# Reading a helical docking site: a nanobody against nitrile hydratase subunit beta

The target is the beta subunit of nitrile hydratase from Rhizobiaceae, possibly one domain of it, and the binder is a nanobody. The site poses a mixed chemical problem. Its helices and loops offer greasy leucines and aromatic rings, but acids and bases sit close by. A good binder must cover the grease, pair each charge with its opposite, and satisfy exposed backbone groups.

No binding measurement enters this document: structures and effects alike are computed predictions.

Target sequence: MNTANLQLEGLIMAVAAISDTLVAKGVVTHQEIAAALGQAERAVDRDNDHELSDSNRAATLFPIRVLLLANEAAQRGKTFTFSDYAELVGKLT

Starting nanobody sequence: QVQLVETGGGLVQPGGSLRLSCTASGFTVSYYYMTWYRQAPGKQRELVAVINKDGSRANYTDSVRGRFTISRDNTKNMVYLQMNSLKPEDTAVYYCNVLFGDSWGQGTQVTVSS

Predicted starting complex, target first:
Amino acid sequence: MNTANLQLEGLIMAVAAISDTLVAKGVVTHQEIAAALGQAERAVDRDNDHELSDSNRAATLFPIRVLLLANEAAQRGKTFTFSDYAELVGKLT
Amino acid sequence: QVQLVETGGGLVQPGGSLRLSCTASGFTVSYYYMTWYRQAPGKQRELVAVINKDGSRANYTDSVRGRFTISRDNTKNMVYLQMNSLKPEDTAVYYCNVLFGDSWGQGTQVTVSS
Repeated sequence: MNTANLQLEGLIMAVAAISDTLVAKGVVTHQEIAAALGQAERAVDRDNDHELSDSNRAATLFPIRVLLLANEAAQRGKTFTFSDYAELVGKLT
Repeated sequence: QVQLVETGGGLVQPGGSLRLSCTASGFTVSYYYMTWYRQAPGKQRELVAVINKDGSRANYTDSVRGRFTISRDNTKNMVYLQMNSLKPEDTAVYYCNVLFGDSWGQGTQVTVSS
């Protein structure tokens, strides 16, 4: 098991938890979170300055897309595991 | 009351095309990722396509990629599935839903038969 991958998983899910807390306190909406993450997704997808390979681009997009899906689930009052979101990123995005 | 109504299904020959429509009422589709699922007789419902909130990005299960196109018109509160190059294995009842939704409409039957 790669320790750095486990640490990234923990960080992604921590960001999702913080995001949900901010929504619950009324600081931002799920729509505002989705808009911000969507902008980050488009910025990575169009980033020609780094000359990313297809696999490197997908790896960079992966945490952003996990967070997009987690925010979507939270809009429905649902929370899934990291492995559920990872599977869905592979199948949906 | 929240409803999703699927229309546009029918009987078509292999190689044919159909366009499915999903009309949502009681909620605003632009707040959600939208999906199409299908269910063939005796099988579990399977994801076919997904589209993000503004329609700028979509993805598909491998068996329909390149043949099906999901789209949305948020001003009309509608979602579409353009199905081209239809095959007998595409025969199923097709359902739209919000991503992670657990309430389903009646669906629309697509039958591809020679």

Numbering runs sequentially along each chain, not by an antibody scheme. In the starting model, binder F100 (CDR3) packs among the target's E72, A73, F80 and L88, while binder D102 forms a salt bridge with the target's K78. Each step below tests substitutions on the best design so far, called the parent.

## 1. Y31N, R57Q and L99A

In CDR1, Y31 packs on the target's Q31, and its backbone H-bonds to Q75. In CDR2, R57 forms salt bridges with the target's E41 and D45 and packs on R65 despite the like charge. In CDR3, L99 packs on the target's E72 and L92. Would the Y31N, R57Q, L99A variant be preferred over the parent for engaging the target?

No; the parent is predicted to bind far better. The variant's modelled placement is too uncertain to read new contacts. The three substitutions together remove an aromatic ring, a positive charge and greasy bulk, which probably hurts, but their shares cannot be separated. The parent stays.

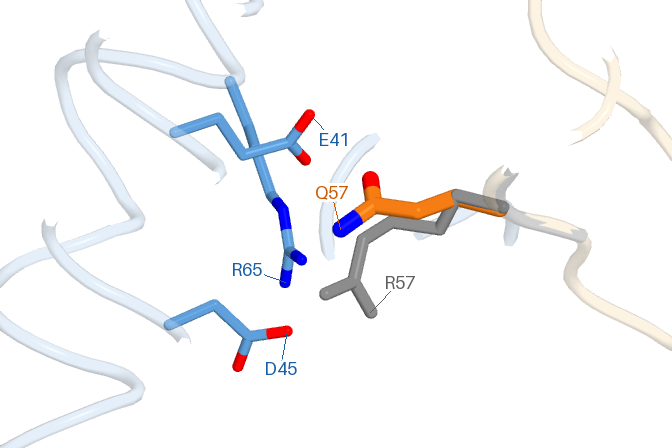
Close-up of R57Q near the target's E41, D45 and R65, with the old side chain gray, the new one orange and target residues blue. Each close-up shows one of several predicted models, with close polar atoms joined by dashes; some don't hold up in repeat predictions, and the text doesn't count them.

## 2. S30K and Y32H

Both positions are in CDR1. S30 has no steady contact with the target, while Y32 packs on the target's Q75 and R76. I'm deciding whether to order the S30K, Y32H variant. Does it bind better or worse than the parent?

Neither; predicted binding is about the same. K30 still finds no steady partner, and H32 only grazes the target's E72, Q75 and R76. Elsewhere, N59 loses its H-bond to the backbone of T93. Perhaps the tyrosine's packing was worth little here, so a smaller ring costs little. The parent stays, and neither substitution is carried forward.

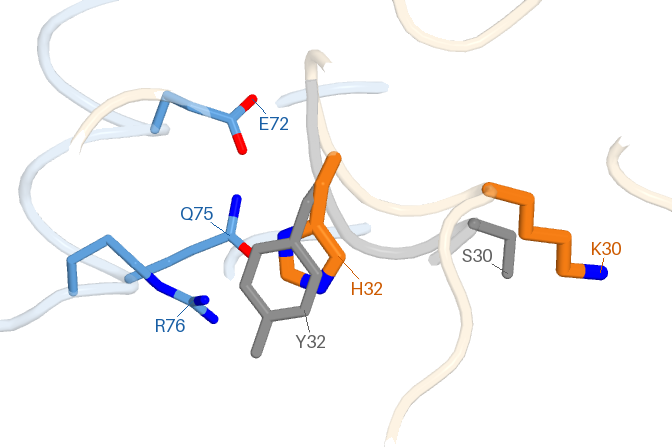
Close-up of Y32H and S30K near the target's E72, Q75 and R76.

## 3. N59E and L99Q

In CDR2, the N59 side chain H-bonds to the backbone of the target's L92 and T93 and packs on both. L99, in CDR3, packs on E72 and L92. Would the N59E, L99Q variant be a stronger or a weaker candidate for binding the target?

Weaker, by a wide predicted margin. The model gives no dependable pose, so the new contacts stay unknown. L99Q likely sets a polar amide against greasy L92, though N59E may share the blame. The parent is unchanged.

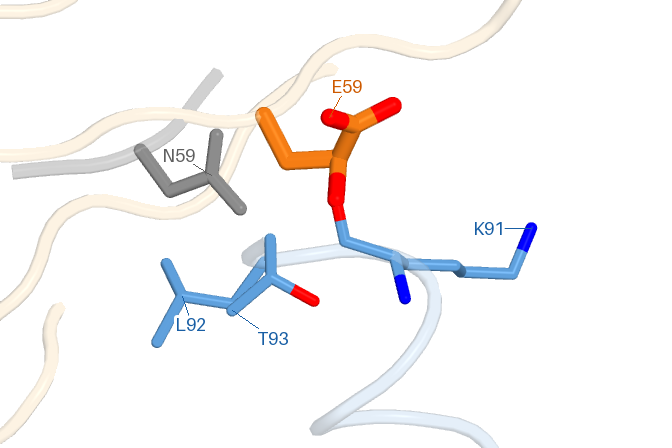
Close-up of N59E near the target's K91, L92 and T93.

## 4. Y32H, K53L and N59H

Y32 packs on the target's Q75 and R76. K53, in CDR2, forms a salt bridge with E72. N59 bonds to the backbone of L92 and T93 and packs on them. Claim: the Y32H, K53L, N59H variant is a better binder than the parent. Agree or disagree?

Agree; it is predicted to bind far better. H32 now H-bonds to and packs on the target's E72, and L53 packs on A34. H59 packs on K91 and L92, and its side chain H-bonds to the backbone of K91. Binder Y33 shifts its packing from E72 to L69, and L99 leaves L92. Since Y32H brought no gain beside S30K, K53L and N59H, or the combination, probably matter more. All three substitutions enter the new parent.

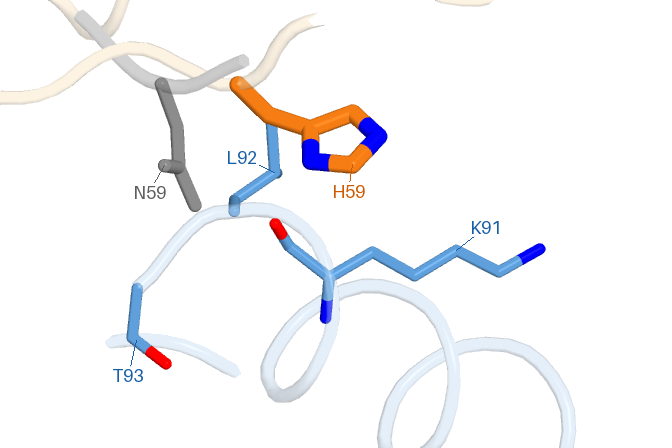
Close-up of N59H near the target's K91, L92 and T93.

## 5. L53I and L99K

L53 packs on the target's A34. In this parent, L99 only brushes the target's L69, E72, R76 and L88. How should the L53I, L99K variant be ranked against the parent in binding the target?

Far below it, according to the predictions. No new contacts can be trusted, because the pose is not confident. L99K likely places a positive charge beside greasy leucines and the like-charged R76, but L53I is not tested apart from it. The parent stays.

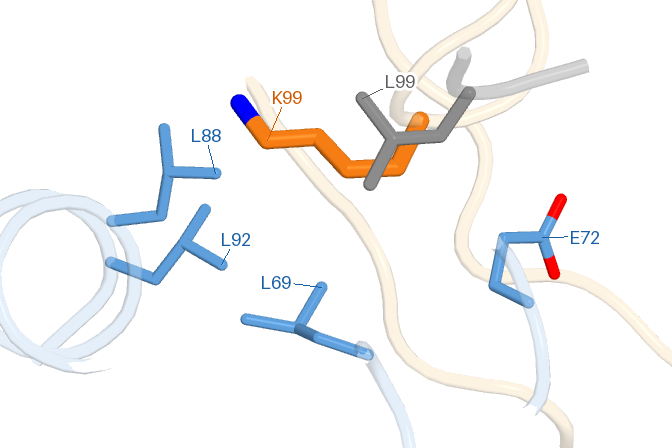
Close-up of L99K near the target's L69, E72, L88 and L92.

## 6. V29F and Y33S

Both are CDR1 positions. V29 has no steady target contact. Y33 packs on the target's L68, L69 and L92, and its backbone H-bonds to E72. Would the V29F, Y33S variant be preferred over the parent for engaging the target?

Yes, it is predicted to bind better. S33 keeps the backbone H-bond and adds a side-chain H-bond to the target's E72, while F29 still touches nothing steadily. Y31 gains packing on A34, H32 trades E72 for Q75, and L53 lets go of A34. A small hydroxyl probably suits acidic E72 better than a large ring, though V29F may contribute. F29 and S33 join the parent.

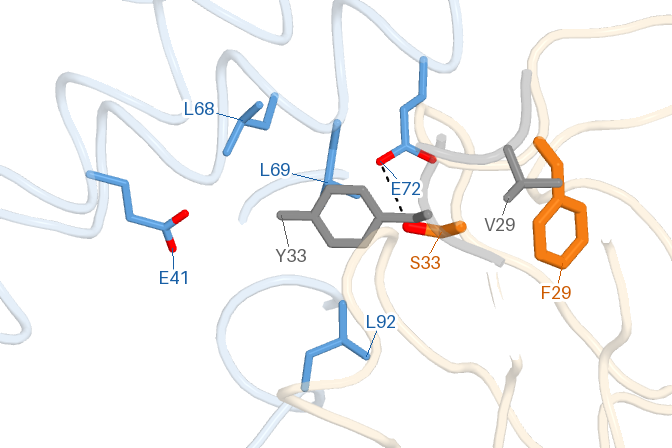
Close-up of Y33S and V29F near the target's E41, L68, L69, E72 and L92.

## 7. V50W, R57H and D102W

V50, in CDR2, packs on the target's L92. R57 packs on R65, L92 and T93, and its side chain H-bonds to the backbone of L92. D102, in CDR3, holds its salt bridge with K78. I'm deciding whether to order the V50W, R57H, D102W variant. Does it bind better or worse than the parent?

Worse; predicted binding drops sharply. The pose shifts. W50 packs on the target's L92 and T93, H57 H-bonds to D45 and R65, and W102 packs on R76. A58 loses its backbone pairing with T93. Losing the acid that faced K78 is a likely cost, but the three substitutions cannot be untangled. The parent stays.

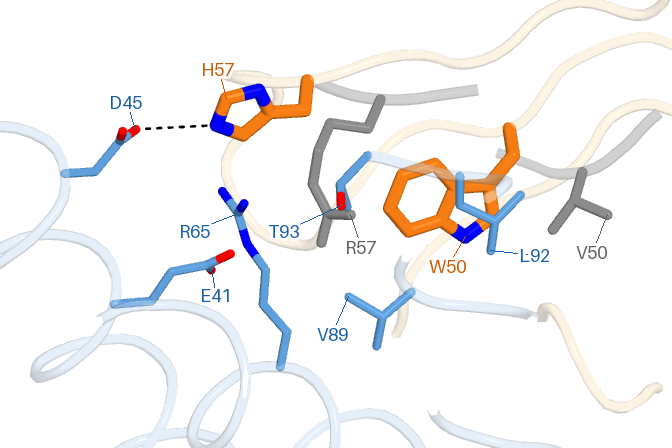
Close-up of R57H and V50W near the target's E41, D45, R65, V89, L92 and T93.

## 8. Y31F and V98S

Y31 packs on the target's Q31 and A34, and V98, in CDR3, packs on R76. Would the Y31F, V98S variant be a stronger or a weaker candidate for binding the target?

Weaker, it seems, and by a large predicted margin. F31 keeps Q31 but loses A34, while S98 H-bonds to the target's R76. H32 loses its H-bond to Q75, and R57 loses its contacts with L92. L53 gains packing on E72. These changes do not readily explain so large a fall. The parent is unchanged.

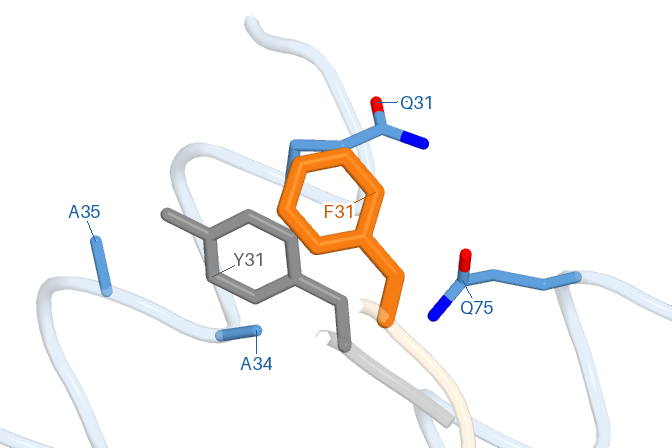
Close-up of Y31F near the target's Q31, A34, A35 and Q75.

## 9. R57F, A58K and H59N

These three neighbors lie in CDR2. R57 packs on the target's R65, L92 and T93 and bonds to the backbone of L92. A58 pairs backbone to backbone with T93, and H59 packs on K91 and L92. Claim: the R57F, A58K, H59N variant is a better binder than the parent. Agree or disagree?

Disagree; it is predicted to bind far worse, and its pose is too uncertain to supply contacts. Phenylalanine cannot make the side-chain H-bond that arginine offers L92's backbone, a likely part of the loss. The other two substitutions may add to it. The parent stays.

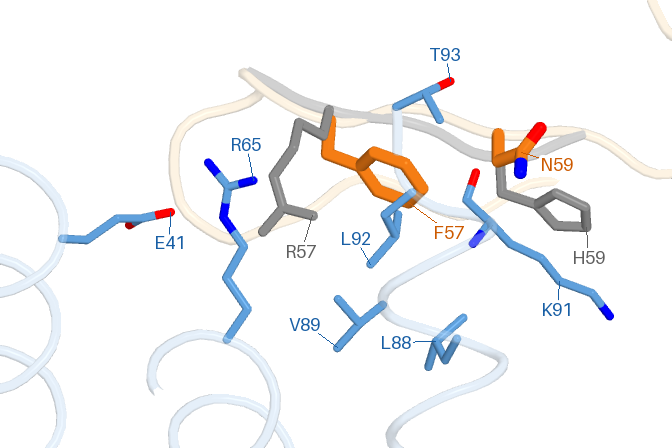
Close-up of R57F and H59N near the target's E41, R65, L88, V89, K91, L92 and T93.

## 10. S33N, R57Q and A58W

S33 bonds to the target's E72 through both backbone and side chain. R57 covers R65, L92 and T93, and A58 pairs with the backbone of T93. How should the S33N, R57Q, A58W variant be ranked against the parent in binding the target?

Far below it, by prediction. The pose shifts. N33 packs on the target's E72 without an H-bond, Q57 merely skims E41 and D45, and W58 finds no steady contact. Y31 leaves A34, and L99 leaves L88. Bulk at 58 may disturb the backbone pairing, but no single substitution is isolated. The parent stays.

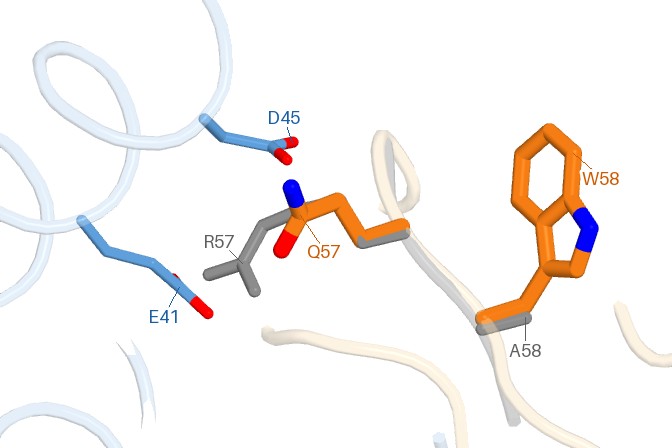
Close-up of R57Q and A58W near the target's E41 and D45.

## 11. F100N and G101S

F100 packs on the target's E72, A73, R76, F80 and Y85, and its backbone H-bonds to K78. Its CDR3 neighbor G101 lightly touches R76 and K78. Would the F100N, G101S variant be preferred over the parent for engaging the target?

No; the parent is predicted to bind far better. N100 packs only on the target's F80, and S101 has no steady contact. The salt bridge from D102 to K78 and the pairing of A58 with T93 also disappear. A small polar side chain probably cannot fill the space of the aromatic ring, though G101S came along too. The parent is unchanged.

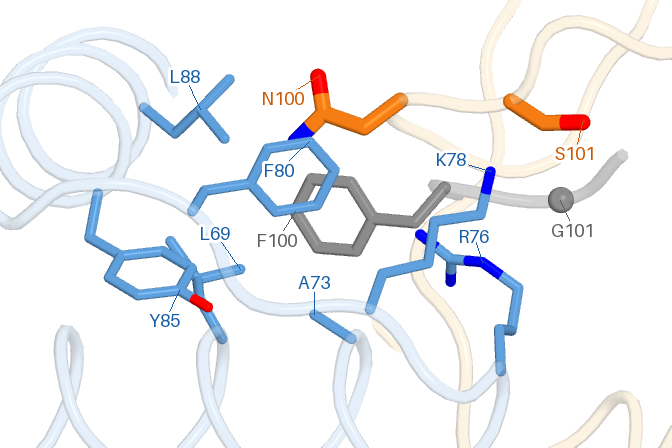
Close-up of F100N and G101S near the target's L69, A73, R76, K78, F80, Y85 and L88.

## 12. R57Y and H59N

R57 packs on the target's R65, L92 and T93 and H-bonds to the backbone of L92. H59 packs on K91 and L92. I'm deciding whether to order the R57Y, H59N variant. Does it bind better or worse than the parent?

Worse; a large drop is predicted. Y57 makes no steady contact. N59 bonds to the backbone of the target's L92 and packs there, but leaves K91. A58 loses its pairing with T93, while F100 gains packing on L69. The missing arginine contacts probably weigh heavily, with H59N as a possible accomplice. The parent stays.

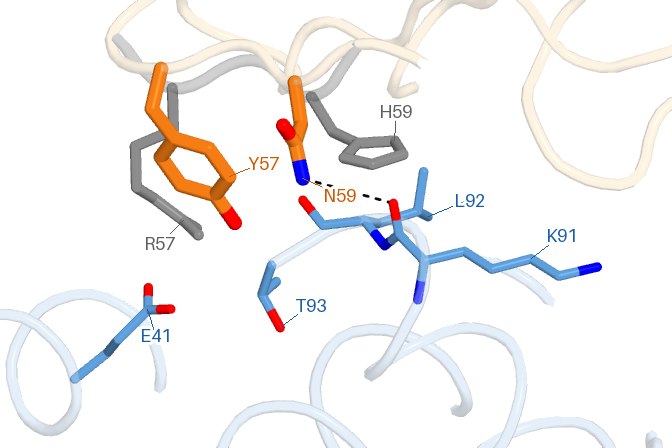
Close-up of R57Y and H59N near the target's E41, K91, L92 and T93.

## 13. N52R and A58L

N52, in CDR2, grazes the target's L92, and A58 pairs backbone to backbone with T93. Would the N52R, A58L variant be a stronger or a weaker candidate for binding the target?

Weaker, and far so in the predictions. R52 gains a salt bridge with the target's E41, but L58 finds nothing steady. R57 loses its H-bond to the backbone of L92, and Y31 leaves A34. F100 gains packing on L69 and L88. The new salt bridge apparently does not repay what is lost elsewhere. The parent is unchanged.

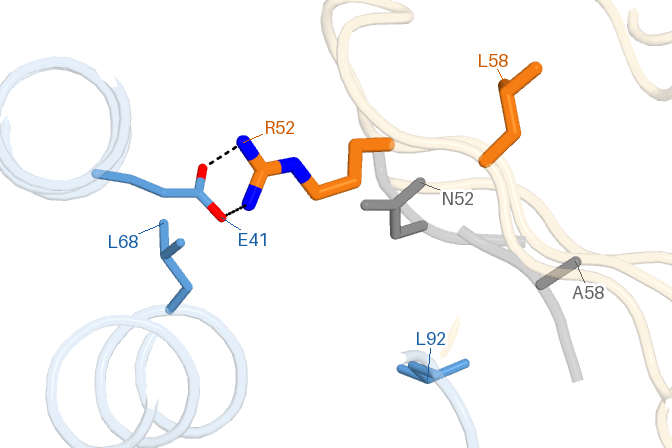
Close-up of N52R and A58L near the target's E41, L68 and L92.

## 14. R57W and A58H

R57 packs on the target's R65, L92 and T93 and bonds to the backbone of L92, while A58 pairs with T93. Claim: the R57W, A58H variant is a better binder than the parent. Agree or disagree?

Disagree; it is predicted to bind far worse. W57 H-bonds to the target's E41 and packs on L92, and H58 just grazes L92. Y31 loses A34, and L99 loses L88. Tryptophan seems to replace only part of what arginine does, although A58H may matter as well. The parent stays.

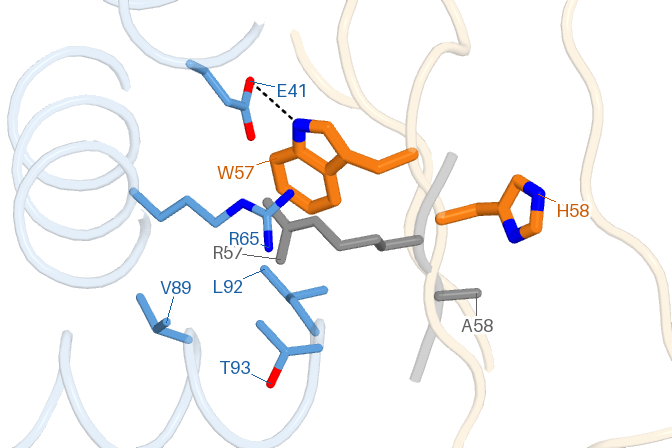
Close-up of R57W and A58H near the target's E41, R65, V89, L92 and T93.

## 15. Y31W and G101L

Y31 packs on the target's Q31 and A34, and G101 lightly touches R76 and K78. How should the Y31W, G101L variant be ranked against the parent in binding the target?

Far below the parent, the predictions say. W31 packs on the target's Q31, A34 and A35, and L101 packs on R76. Yet F100 loses its backbone H-bond to K78, A58 its pairing with T93, and H59 its packing on L92. The added bulk likely unsettles neighboring contacts, though which substitution does so is unclear. The parent is unchanged.

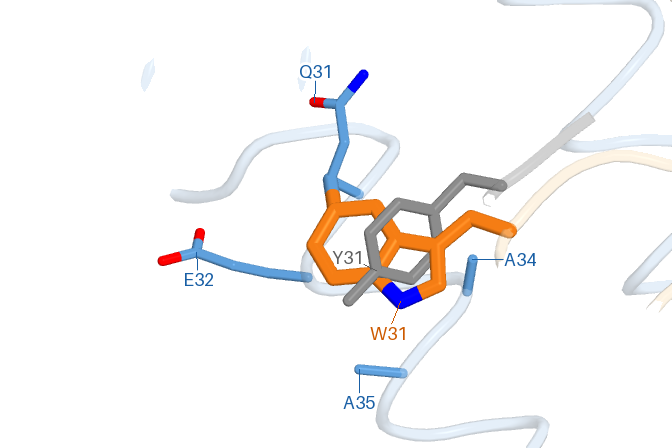
Close-up of Y31W near the target's Q31, E32, A34 and A35.

## 16. T28A and G101N

T28, in CDR1, grazes the target's Q31, and G101 lightly touches R76 and K78. Would the T28A, G101N variant be preferred over the parent for engaging the target?

Yes, it is predicted to bind better. A28 still only grazes the target's Q31, while N101 packs on R76. R57 gains an H-bond to the backbone of V89. The polar asparagine probably suits the charged arginine, though T28A is not ruled out as a contributor. A28 and N101 enter the new parent.

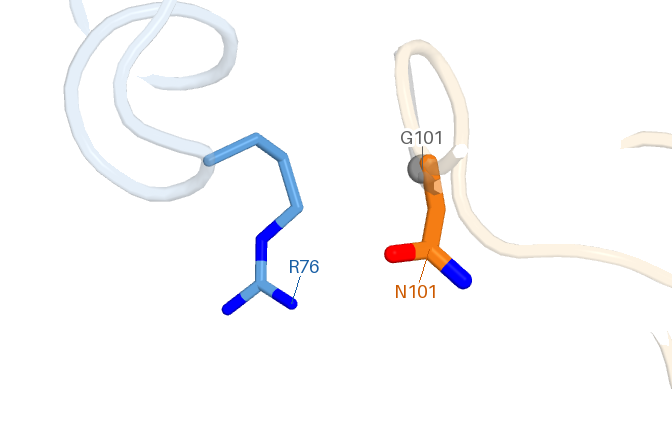
Close-up of G101N near the target's R76.

## 17. A28F, H59Y and L99E

A28 grazes the target's Q31, H59 packs on K91 and L92, and L99 packs on L88. I'm deciding whether to order the A28F, H59Y, L99E variant. Does it bind better or worse than the parent?

Worse; predicted binding falls steeply. Without a trustworthy pose, there are no new contacts to describe. L99E likely sets a negative charge against greasy L88, but the other two substitutions could also contribute. The parent stays.

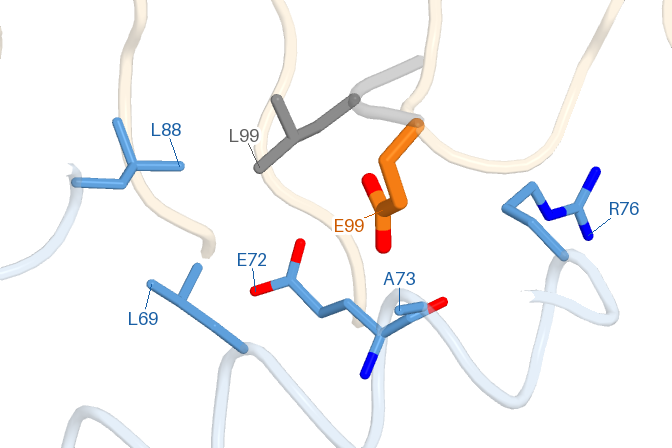
Close-up of L99E near the target's L69, E72, A73, R76 and L88.

## 18. S33G and D102Y

S33 bonds to the target's E72 through backbone and side chain, and D102 forms a salt bridge with K78. Would the S33G, D102Y variant be a stronger or a weaker candidate for binding the target?

Weaker, with a large predicted loss. G33 keeps only the backbone H-bond to the target's E72, and Y102 packs on K78 without a salt bridge. R57 also loses its packing on R65 and its H-bonds to the backbone of V89 and L92. Both substitutions remove a polar partner, which probably costs binding, in shares unknown. The parent is unchanged.

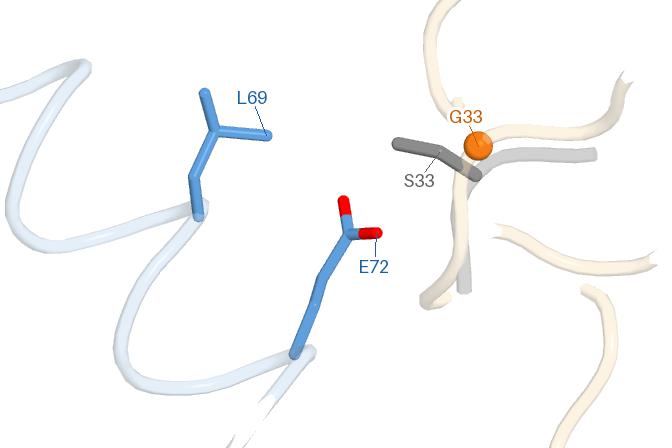
Close-up of S33G near the target's L69 and E72.

## 19. R57Q and D102N

R57 packs on the target's R65, L92 and T93 and H-bonds to the backbone of V89 and L92. D102 holds the salt bridge with K78. Claim: the R57Q, D102N variant is a better binder than the parent. Agree or disagree?

Disagree; it is predicted to bind far worse. Q57 H-bonds to the target's R65, while N102 merely grazes K78. A58 loses its pairing with T93, and Y31 leaves A34. D54 gains a salt bridge with R42. Both substitutions erase a charge, the likeliest common cause. The parent stays.

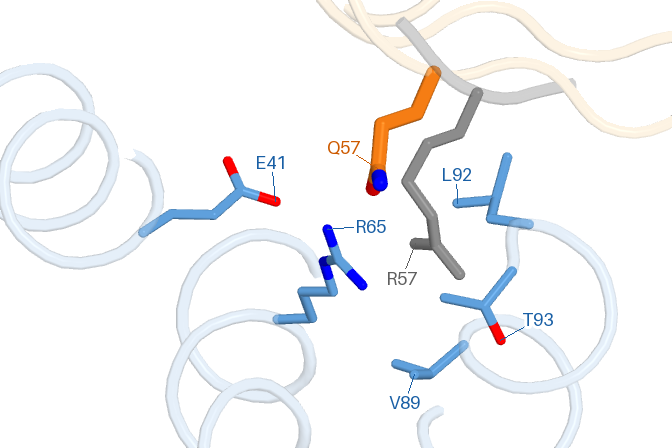
Close-up of R57Q near the target's E41, R65, V89, L92 and T93.

## The resulting design

The best design overall is the parent from step 16, predicted to bind far better than the start. It carries T28A, V29F, Y32H, Y33S, K53L, N59H and G101N.

Final nanobody sequence: QVQLVETGGGLVQPGGSLRLSCTASGFAFSYHSMTWYRQAPGKQRELVAVINLDGSRAHYTDSVRGRFTISRDNTKNMVYLQMNSLKPEDTAVYYCNVLFNDSWGQGTQVTVSS

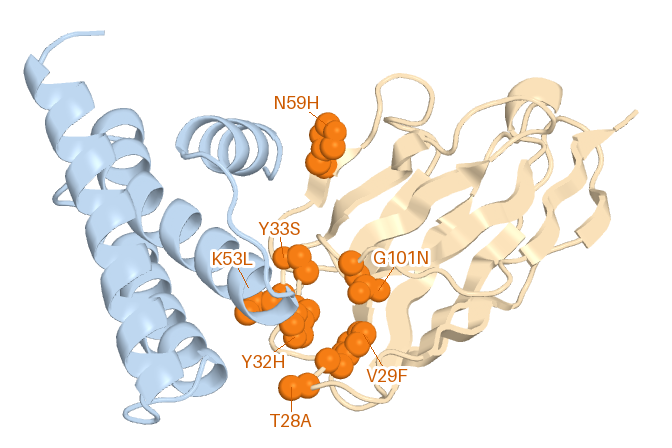
The whole final complex, with the target pale blue, the binder pale orange and the side chains that differ from the start shown as orange spheres.

## What this target wants from a binder

The predictions favor keeping a large aromatic at 100, set among the target's A73, F80 and Y85, and a leucine at 99, near L88. Every polar, charged or trimmed replacement tried at 99 came with a large predicted loss, though always in company.

They favor an acid at 102 facing the target's K78, and arginine at 57, where packing joins H-bonds to the backbone of V89 and L92. Glutamine, histidine and aromatics at 57 all accompanied steep losses, again never alone. Small alanine at 58 looks wise, since its backbone pairs with T93 and larger side chains fared poorly there.

Serine at 33 suits the target's E72, histidine at 59 suits K91 and L92, and asparagine at 101 suits R76. Tyrosine at 31, packed on Q31 and A34, is best left alone. The gains came from grouped substitutions, so credit for any one remains tentative.

What to avoid, on these predictions, is charge against the leucines, bulk at 58, and trading the arginine at 57 or the acid at 102 for a neutral side chain. A new contact, even a salt bridge, is no guarantee of a gain if the established ones slip.